The target is the core-binding (CB) domain-containing protein from Actinomycetota bacterium.

Target sequence: MAPAPWDPENPLEFEATHPYVRTFWTAYVGPSAVADYLRLVRAAEKDSAIKRPRSLASLARHQLARVTKQGLEVRMTVPPLSVAQVMRLTPSVRRMHAAWRIQHPR

Starting minibinder sequence: SKKERKKIEKLIDKMVKAVDKLLKKGKSDKEIYAALDKIVKKDSKGDSEDLKNFKNYFKDLFFALAEQNPGISKKDMKDKMLSILDDVM

Folding the sequences together gives this model.
Amino acid sequence: MAPAPWDPENPLEFEATHPYVRTFWTAYVGPSAVADYLRLVRAAEKDSAIKRPRSLASLARHQLARVTKQGLEVRMTVPPLSVAQVMRLTPSVRRMHAAWRIQHPR
Amino acid sequence: SKKERKKIEKLIDKMVKAVDKLLKKGKSDKEIYAALDKIVKKDSKGDSEDLKNFKNYFKDLFFALAEQNPGISKKDMKDKMLSILDDVM
């Protein structure tokens, strides 16, 4: 599959390699999904093809990738977790996220 | 929505005032955290799941702010929480 960049209009998003993504998106979707997401981002940056990722359905469900008539697209930037998504995290991870939010005001 | 935002603002004010009173009574951190859990649970009765999530999110923020900023004033606590409310809504 040859993913194309999907650049959403929201300017307050993180680059895919930002520590926030590695920490909190990993906690939310799991390490395999984040690894597959980063492989798709790298493939889009290099304009190259990779094998269909196992986590593609999860990435699509969470709007990090999408399949259109033109093919596979991948978000080049990642939004912060929503309030609903944060509340699905474990109590210890929620405390980490709250601490992060306090130290990174917008 | 403006209605939901106002409900969260009222809860933030309620938490700040309750903690101030408990601190003046010499209550422990454990007693204060237990009181906040009760306040949020009571305040969220009948709320939508989305609004309950927001209220509990701000309870977690209150605990984190207090832990990182011992002795934070009521005004500073409220101002920081309202700033984060602007960000998430």

Every complex described here is modelled, and every binding outcome is predicted rather than measured.

## Y57T and D87N

Per the model, binding after Y57T and D87N moves sharply downward from the starting design. The binder's Y57, on helix 3, lies against target V83, V86 and M87, while its D87, on helix 4, meets target R106. The variant cannot be placed reliably, perhaps because threonine is too short to cover that hydrophobic patch.

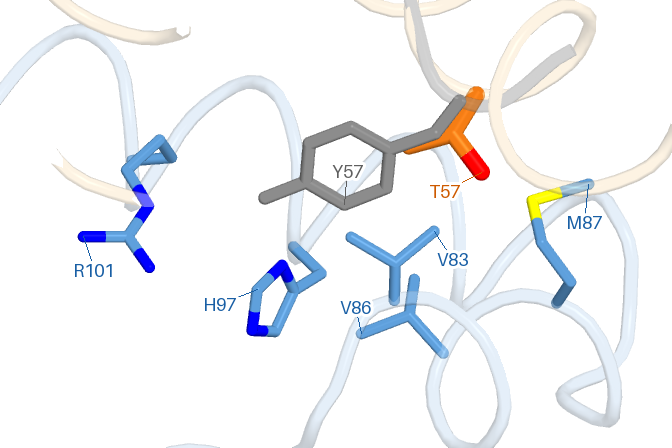
Y57T laid onto the earlier pose, with the old side chain gray, the new one orange, and target residues including V83, V86 and M87 blue. These views use one predicted model apiece and draw its polar contacts as dashes; a bond that most other predictions lack is treated as absent in the text.

## Y57D, L65Q, I84K and D87G

Versus the running best, the Y57D, L65Q, I84K, D87G variant is predicted to be much the weaker binder. No convincing complex forms. Besides altering the previous two positions, it puts polar groups where L65 meets target I102 and I84 meets target R101, so several losses could contribute.

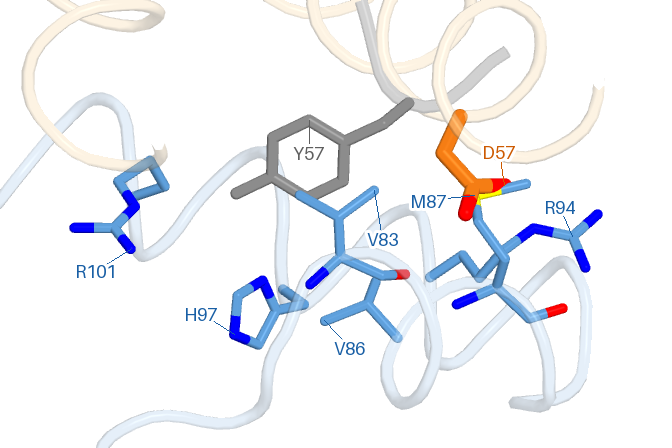
Y57D laid onto the earlier pose, beside target V83, V86 and M87.

## N56S and Y57W

Against the running best, the N56S, Y57W variant loses on predicted affinity. Tryptophan keeps target V83 and V86 but gives up M87, which the new serine picks up. Binder Y33 gains target R95, while binder F54 and D87 lose their partners, suggesting that the larger ring shifts the fit.

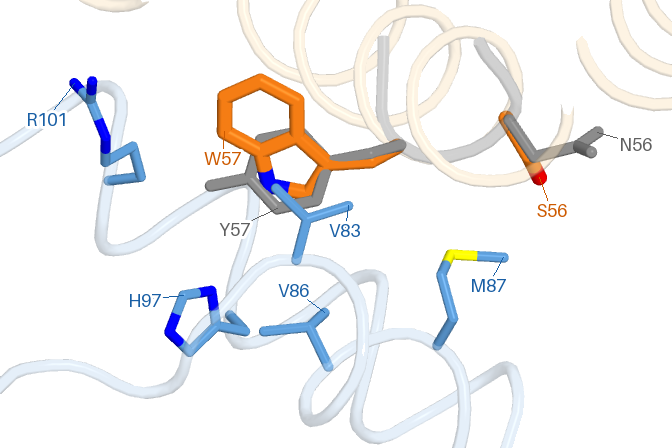
Y57W and N56S with target V83, V86 and M87.

## D50S and N53D

Should the binder carry D50S and N53D, its affinity is expected to rise, and both changes enter the running best. Position 50 makes no lasting contact either way. D53, on helix 3, still rests on target M87 and adds a salt bridge to target R88, while binder Y57 gains a hydrogen bond to target R101. The charge pair is a plausible contributor, though neither change is tested alone.

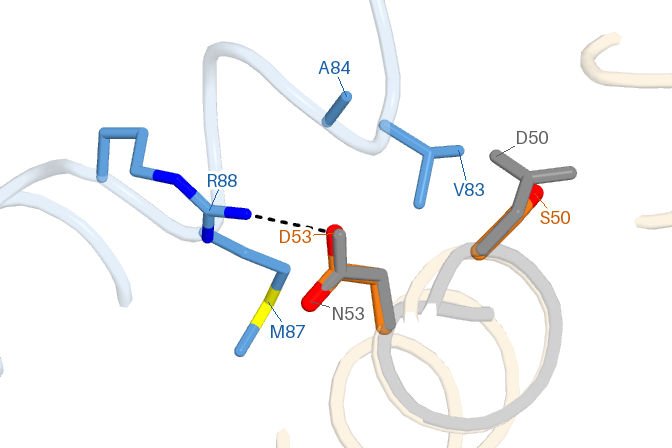
N53D and D50S with target M87 and R88.

## D60N, L61Y, L65Q and Q68L

After D60N, L61Y, L65Q and Q68L, modelled binding drops far below the running best. On helix 3, D60 normally pairs with target R94, L61 and L65 share target I102, and Q68 touches target A99. Removing a charge while reshaping this nonpolar face may be too much, but without a trustworthy pose the causes stay unresolved.

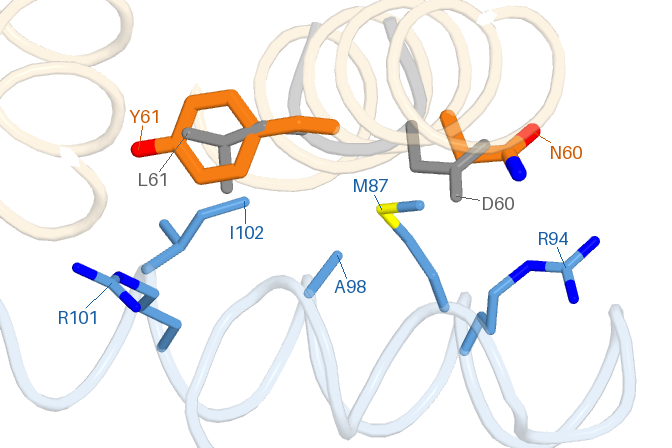
L61Y and D60N with target R94, A98, R101 and I102.

## L11F, F63R, Q68L and N69M

The L11F, F63R, Q68L, N69M variant is predicted to be a stronger binder than the running best, and all four changes carry forward. L68 extends from target A99 to I102 and Q103, as suits a nonpolar side chain on that helix face. R63 lies against target R95 despite their like charges, loop residue M69 grazes target I102, and F11, in helix 1, stays off the interface.

Elsewhere, binder K80 gains a hydrogen bond to the target's I102 backbone, and binder N56 takes over from Y57 on target M87. No single change can claim the gain.

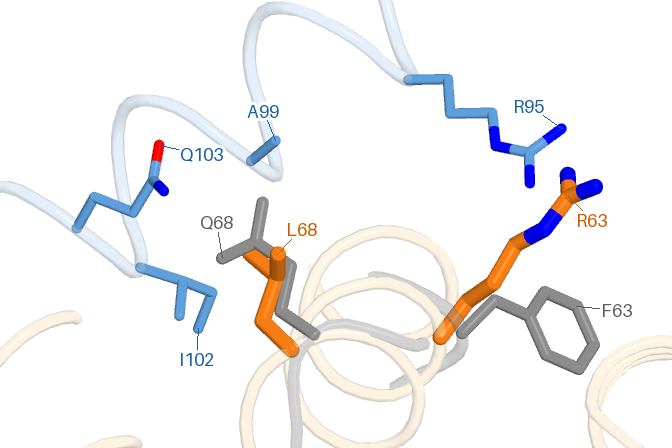
Q68L and F63R with target R95, A99, I102 and Q103.

## F54Y and L61A

Against the running best, the F54Y, L61A variant roughly ties on computed affinity and is not kept. Either ring at binder position 54 covers target V83. Alanine gives up most of leucine's contact with target A98, R101 and I102, and the contacts do not explain why that costs so little.

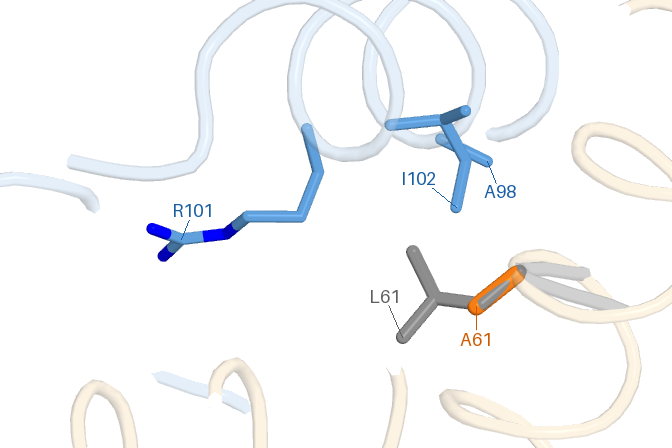
L61A with target A98, R101 and I102.

## Y57D and A64S

Should the binder carry Y57D and A64S, its predicted affinity falls steeply, and the model finds no settled arrangement. Aspartate would replace the ring on target V83 and V86 with a charge that is costly to bury. Serine also adds polarity where binder A64 meets target A98.

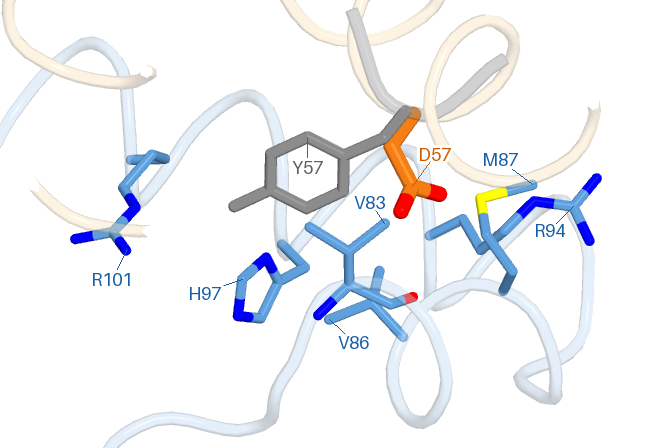
Y57D laid onto the earlier pose, near target V83, V86 and R101.

## D53N, F54K, L68Q and M69D

Per the model, binding after D53N, F54K, L68Q and M69D moves downward from the running best. N53 keeps target M87, but K54 only brushes target V83 and D69 leaves the interface. Q68 still reaches target I102 and Q103 and hydrogen-bonds to the A99 backbone. However, binder Y57 and K80 lose their hydrogen bonds, and binder D87 slips from target R106. Reduced hydrophobic cover may be loosening the whole interface.

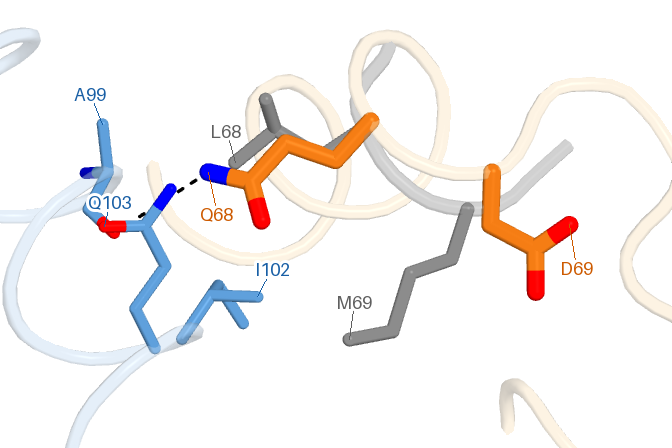
L68Q and M69D with target A99, I102 and Q103.

## Y57R, E67D, S83D and D87Q

Versus the running best, the Y57R, E67D, S83D, D87Q variant is computed to be a far weaker binder. Its placement is uncertain. Arginine brings charge to the target's valines, while the changes at binder E67 and D87 put salt bridges to target R95 and R106 at risk. Binder S83 had only skimmed R106.

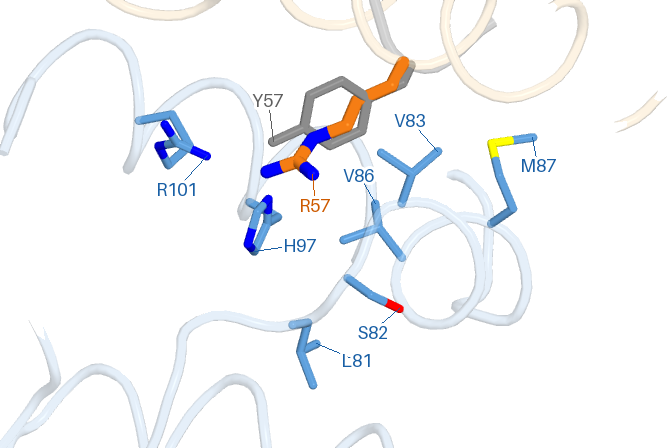
Y57R with target V83, V86, M87 and R101.

## I84S and D87E

The I84S, D87E variant about ties with the running best on predicted affinity, so neither change is adopted. Serine loses most of isoleucine's contact with target R101. The longer glutamate moves its salt bridge from target R106 to R101 while still touching R106, which may compensate. Binder K80 loses its hydrogen bond.

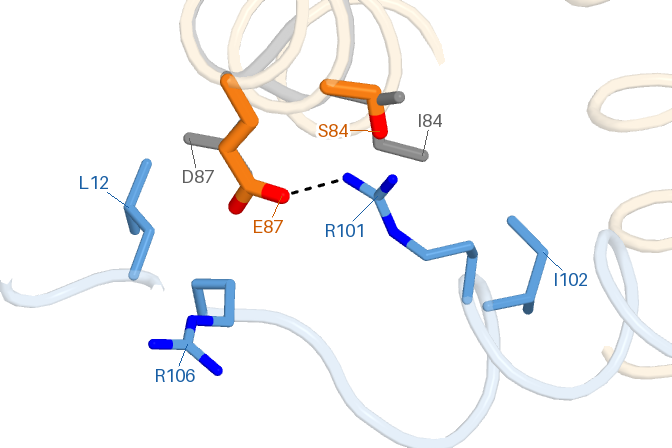
D87E and I84S with target R101, I102 and R106.

## L61M and R63W

With L61M and R63W, affinity is expected to hold about steady, and the running best stands. Methionine preserves leucine's contacts with target A98, R101 and I102. Tryptophan removes both the repulsion and the packing at target R95, effects that may cancel. Other contacts are traded, with binder Y57 regaining target M87 but losing its bond to R101.

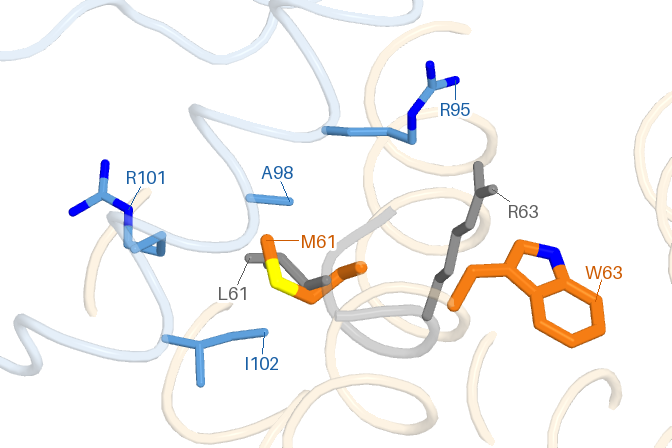
L61M and R63W with target R95, A98, R101 and I102.

## D53E and L61V

Modelled binding after D53E and L61V moves neither clearly up nor down, leaving the running best in place. E53 reaches target A84 as well as M87, while V61 retains only target I102. Binder D29 gains a salt bridge to target R95. Again, position 61 appears to tolerate a smaller nonpolar side chain.

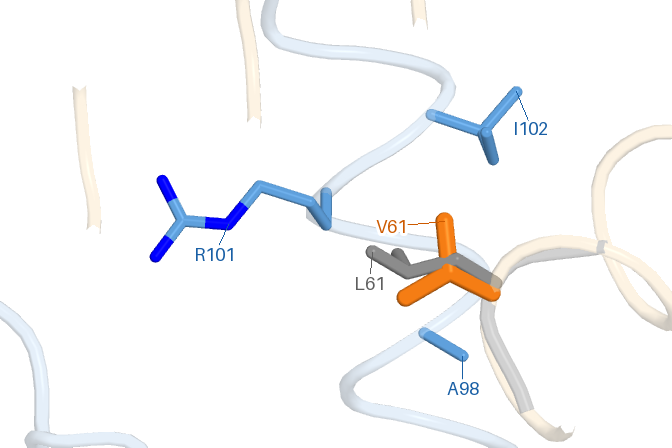
L61V with target A98, R101 and I102.

## Y57D and K80Y

Versus the running best, the Y57D, K80Y variant is predicted to bind much more weakly. Like the earlier variants with aspartate at 57, it has no dependable pose. Losing the ring is the common thread, although replacing K80, on helix 4, may also sacrifice its hydrogen bond to target I102.

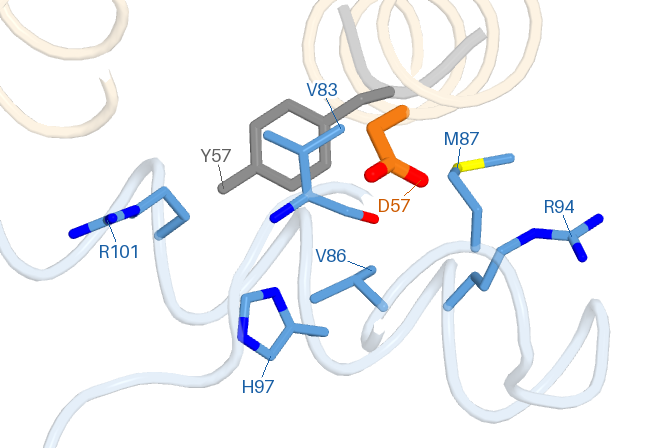
Y57D laid onto the earlier pose, with target V83, V86 and R101.

## Y57F and D87E

Against the running best, the Y57F, D87E variant is about level on predicted affinity and is not carried forward. Phenylalanine keeps target V83 and V86 but cannot hydrogen-bond to R101. The ring therefore seems to matter more than the hydroxyl, though binder E87's new salt bridge to R101 could mask a loss.

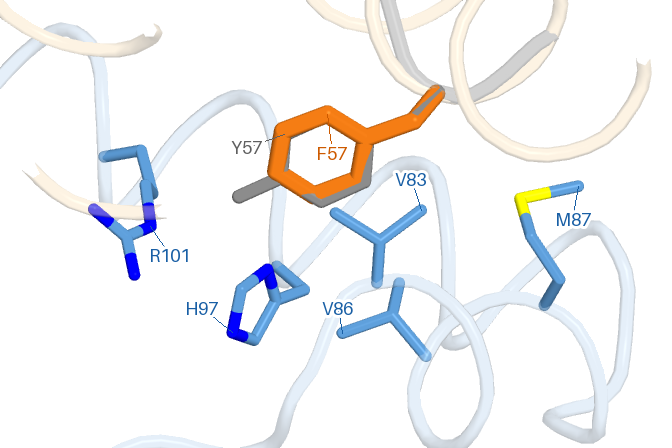
Y57F with target V83, V86 and R101.

## Y57E and D60W

Should the binder carry Y57E and D60W, its computed affinity falls. E57 holds only target V83. W60 trades the salt bridge to target R94 for packing across P91, R94 and R95, while binder R63 loses its packing there. The broad indole may help preserve a pose despite the charge at 57.

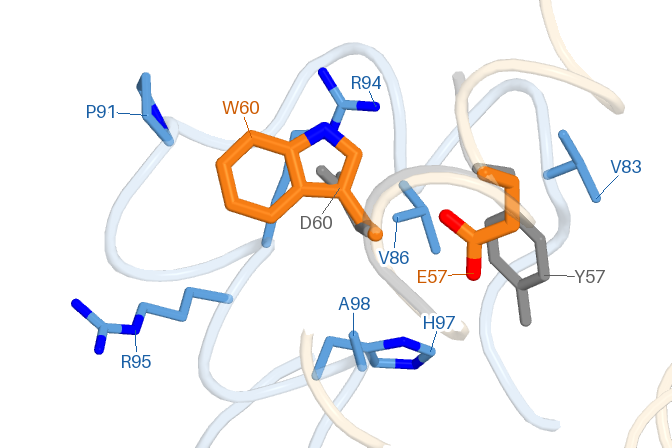
Y57E and D60W with target V83, V86, P91, R94 and R95.

## D60K and M69L

Per the model, binding after D60K and M69L moves downward from the running best. L69 sits more fully on target I102, but K60 puts a positive charge beside target R94, where aspartate made a salt bridge. That reversal is the likelier cause, although packing on target R95 and R106 is also lost.

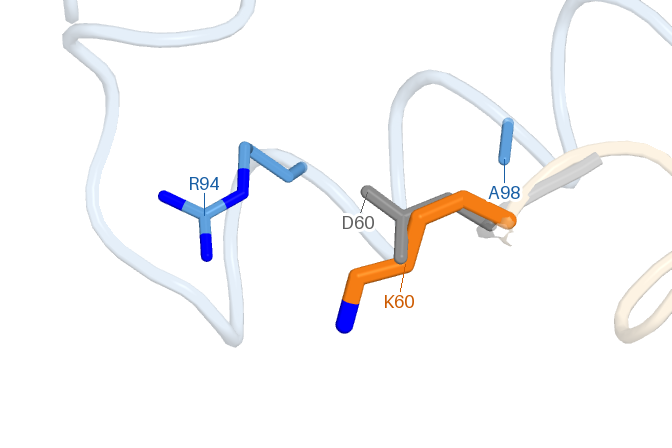
D60K with target R94 and A98.

## What the target wants

The overall best design carries L11F, D50S, N53D, F63R, Q68L and N69M. It is predicted to bind far better than the start, with a confidently modelled interface.

Final sequence: SKKERKKIEKFIDKMVKAVDKLLKKGKSDKEIYAALDKIVKKDSKGDSESLKDFKNYFKDLFRALAELMPGISKKDMKDKMLSILDDVM

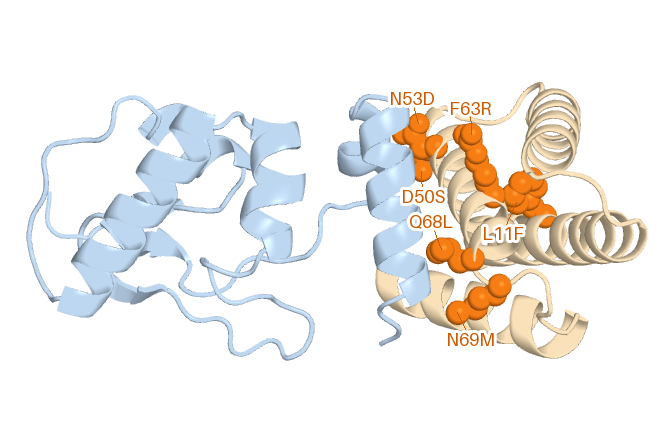
The final complex, with the target pale blue, the binder pale orange, and side chains that differ from the start as orange spheres.

The predictions favor a nonpolar face on binder helix 3, above all tyrosine or phenylalanine at 57 against target V83 and V86. Every variant with a small, charged or bulkier residue there fares worse, though always alongside other changes. They also favor a ring at 54 on target V83, and retaining binder A64, L65 and L68 along the target helix from A98 to Q103. Position 61 is more forgiving, accepting alanine, valine or methionine in place of leucine.

Around that face, the predictions favor acids opposite the target's arginines: binder D60 for R94, E67 for R95, and aspartate or glutamate at 87 for R106 or R101. An acid also suits position 53, although its bridge to target R88 is absent from the final model. Binder K80 adds a hydrogen bond to the target backbone. The changes to avoid, on these predictions, are charge on the valine patch, a positive residue at 60, and making several hydrophobic contacts polar at once.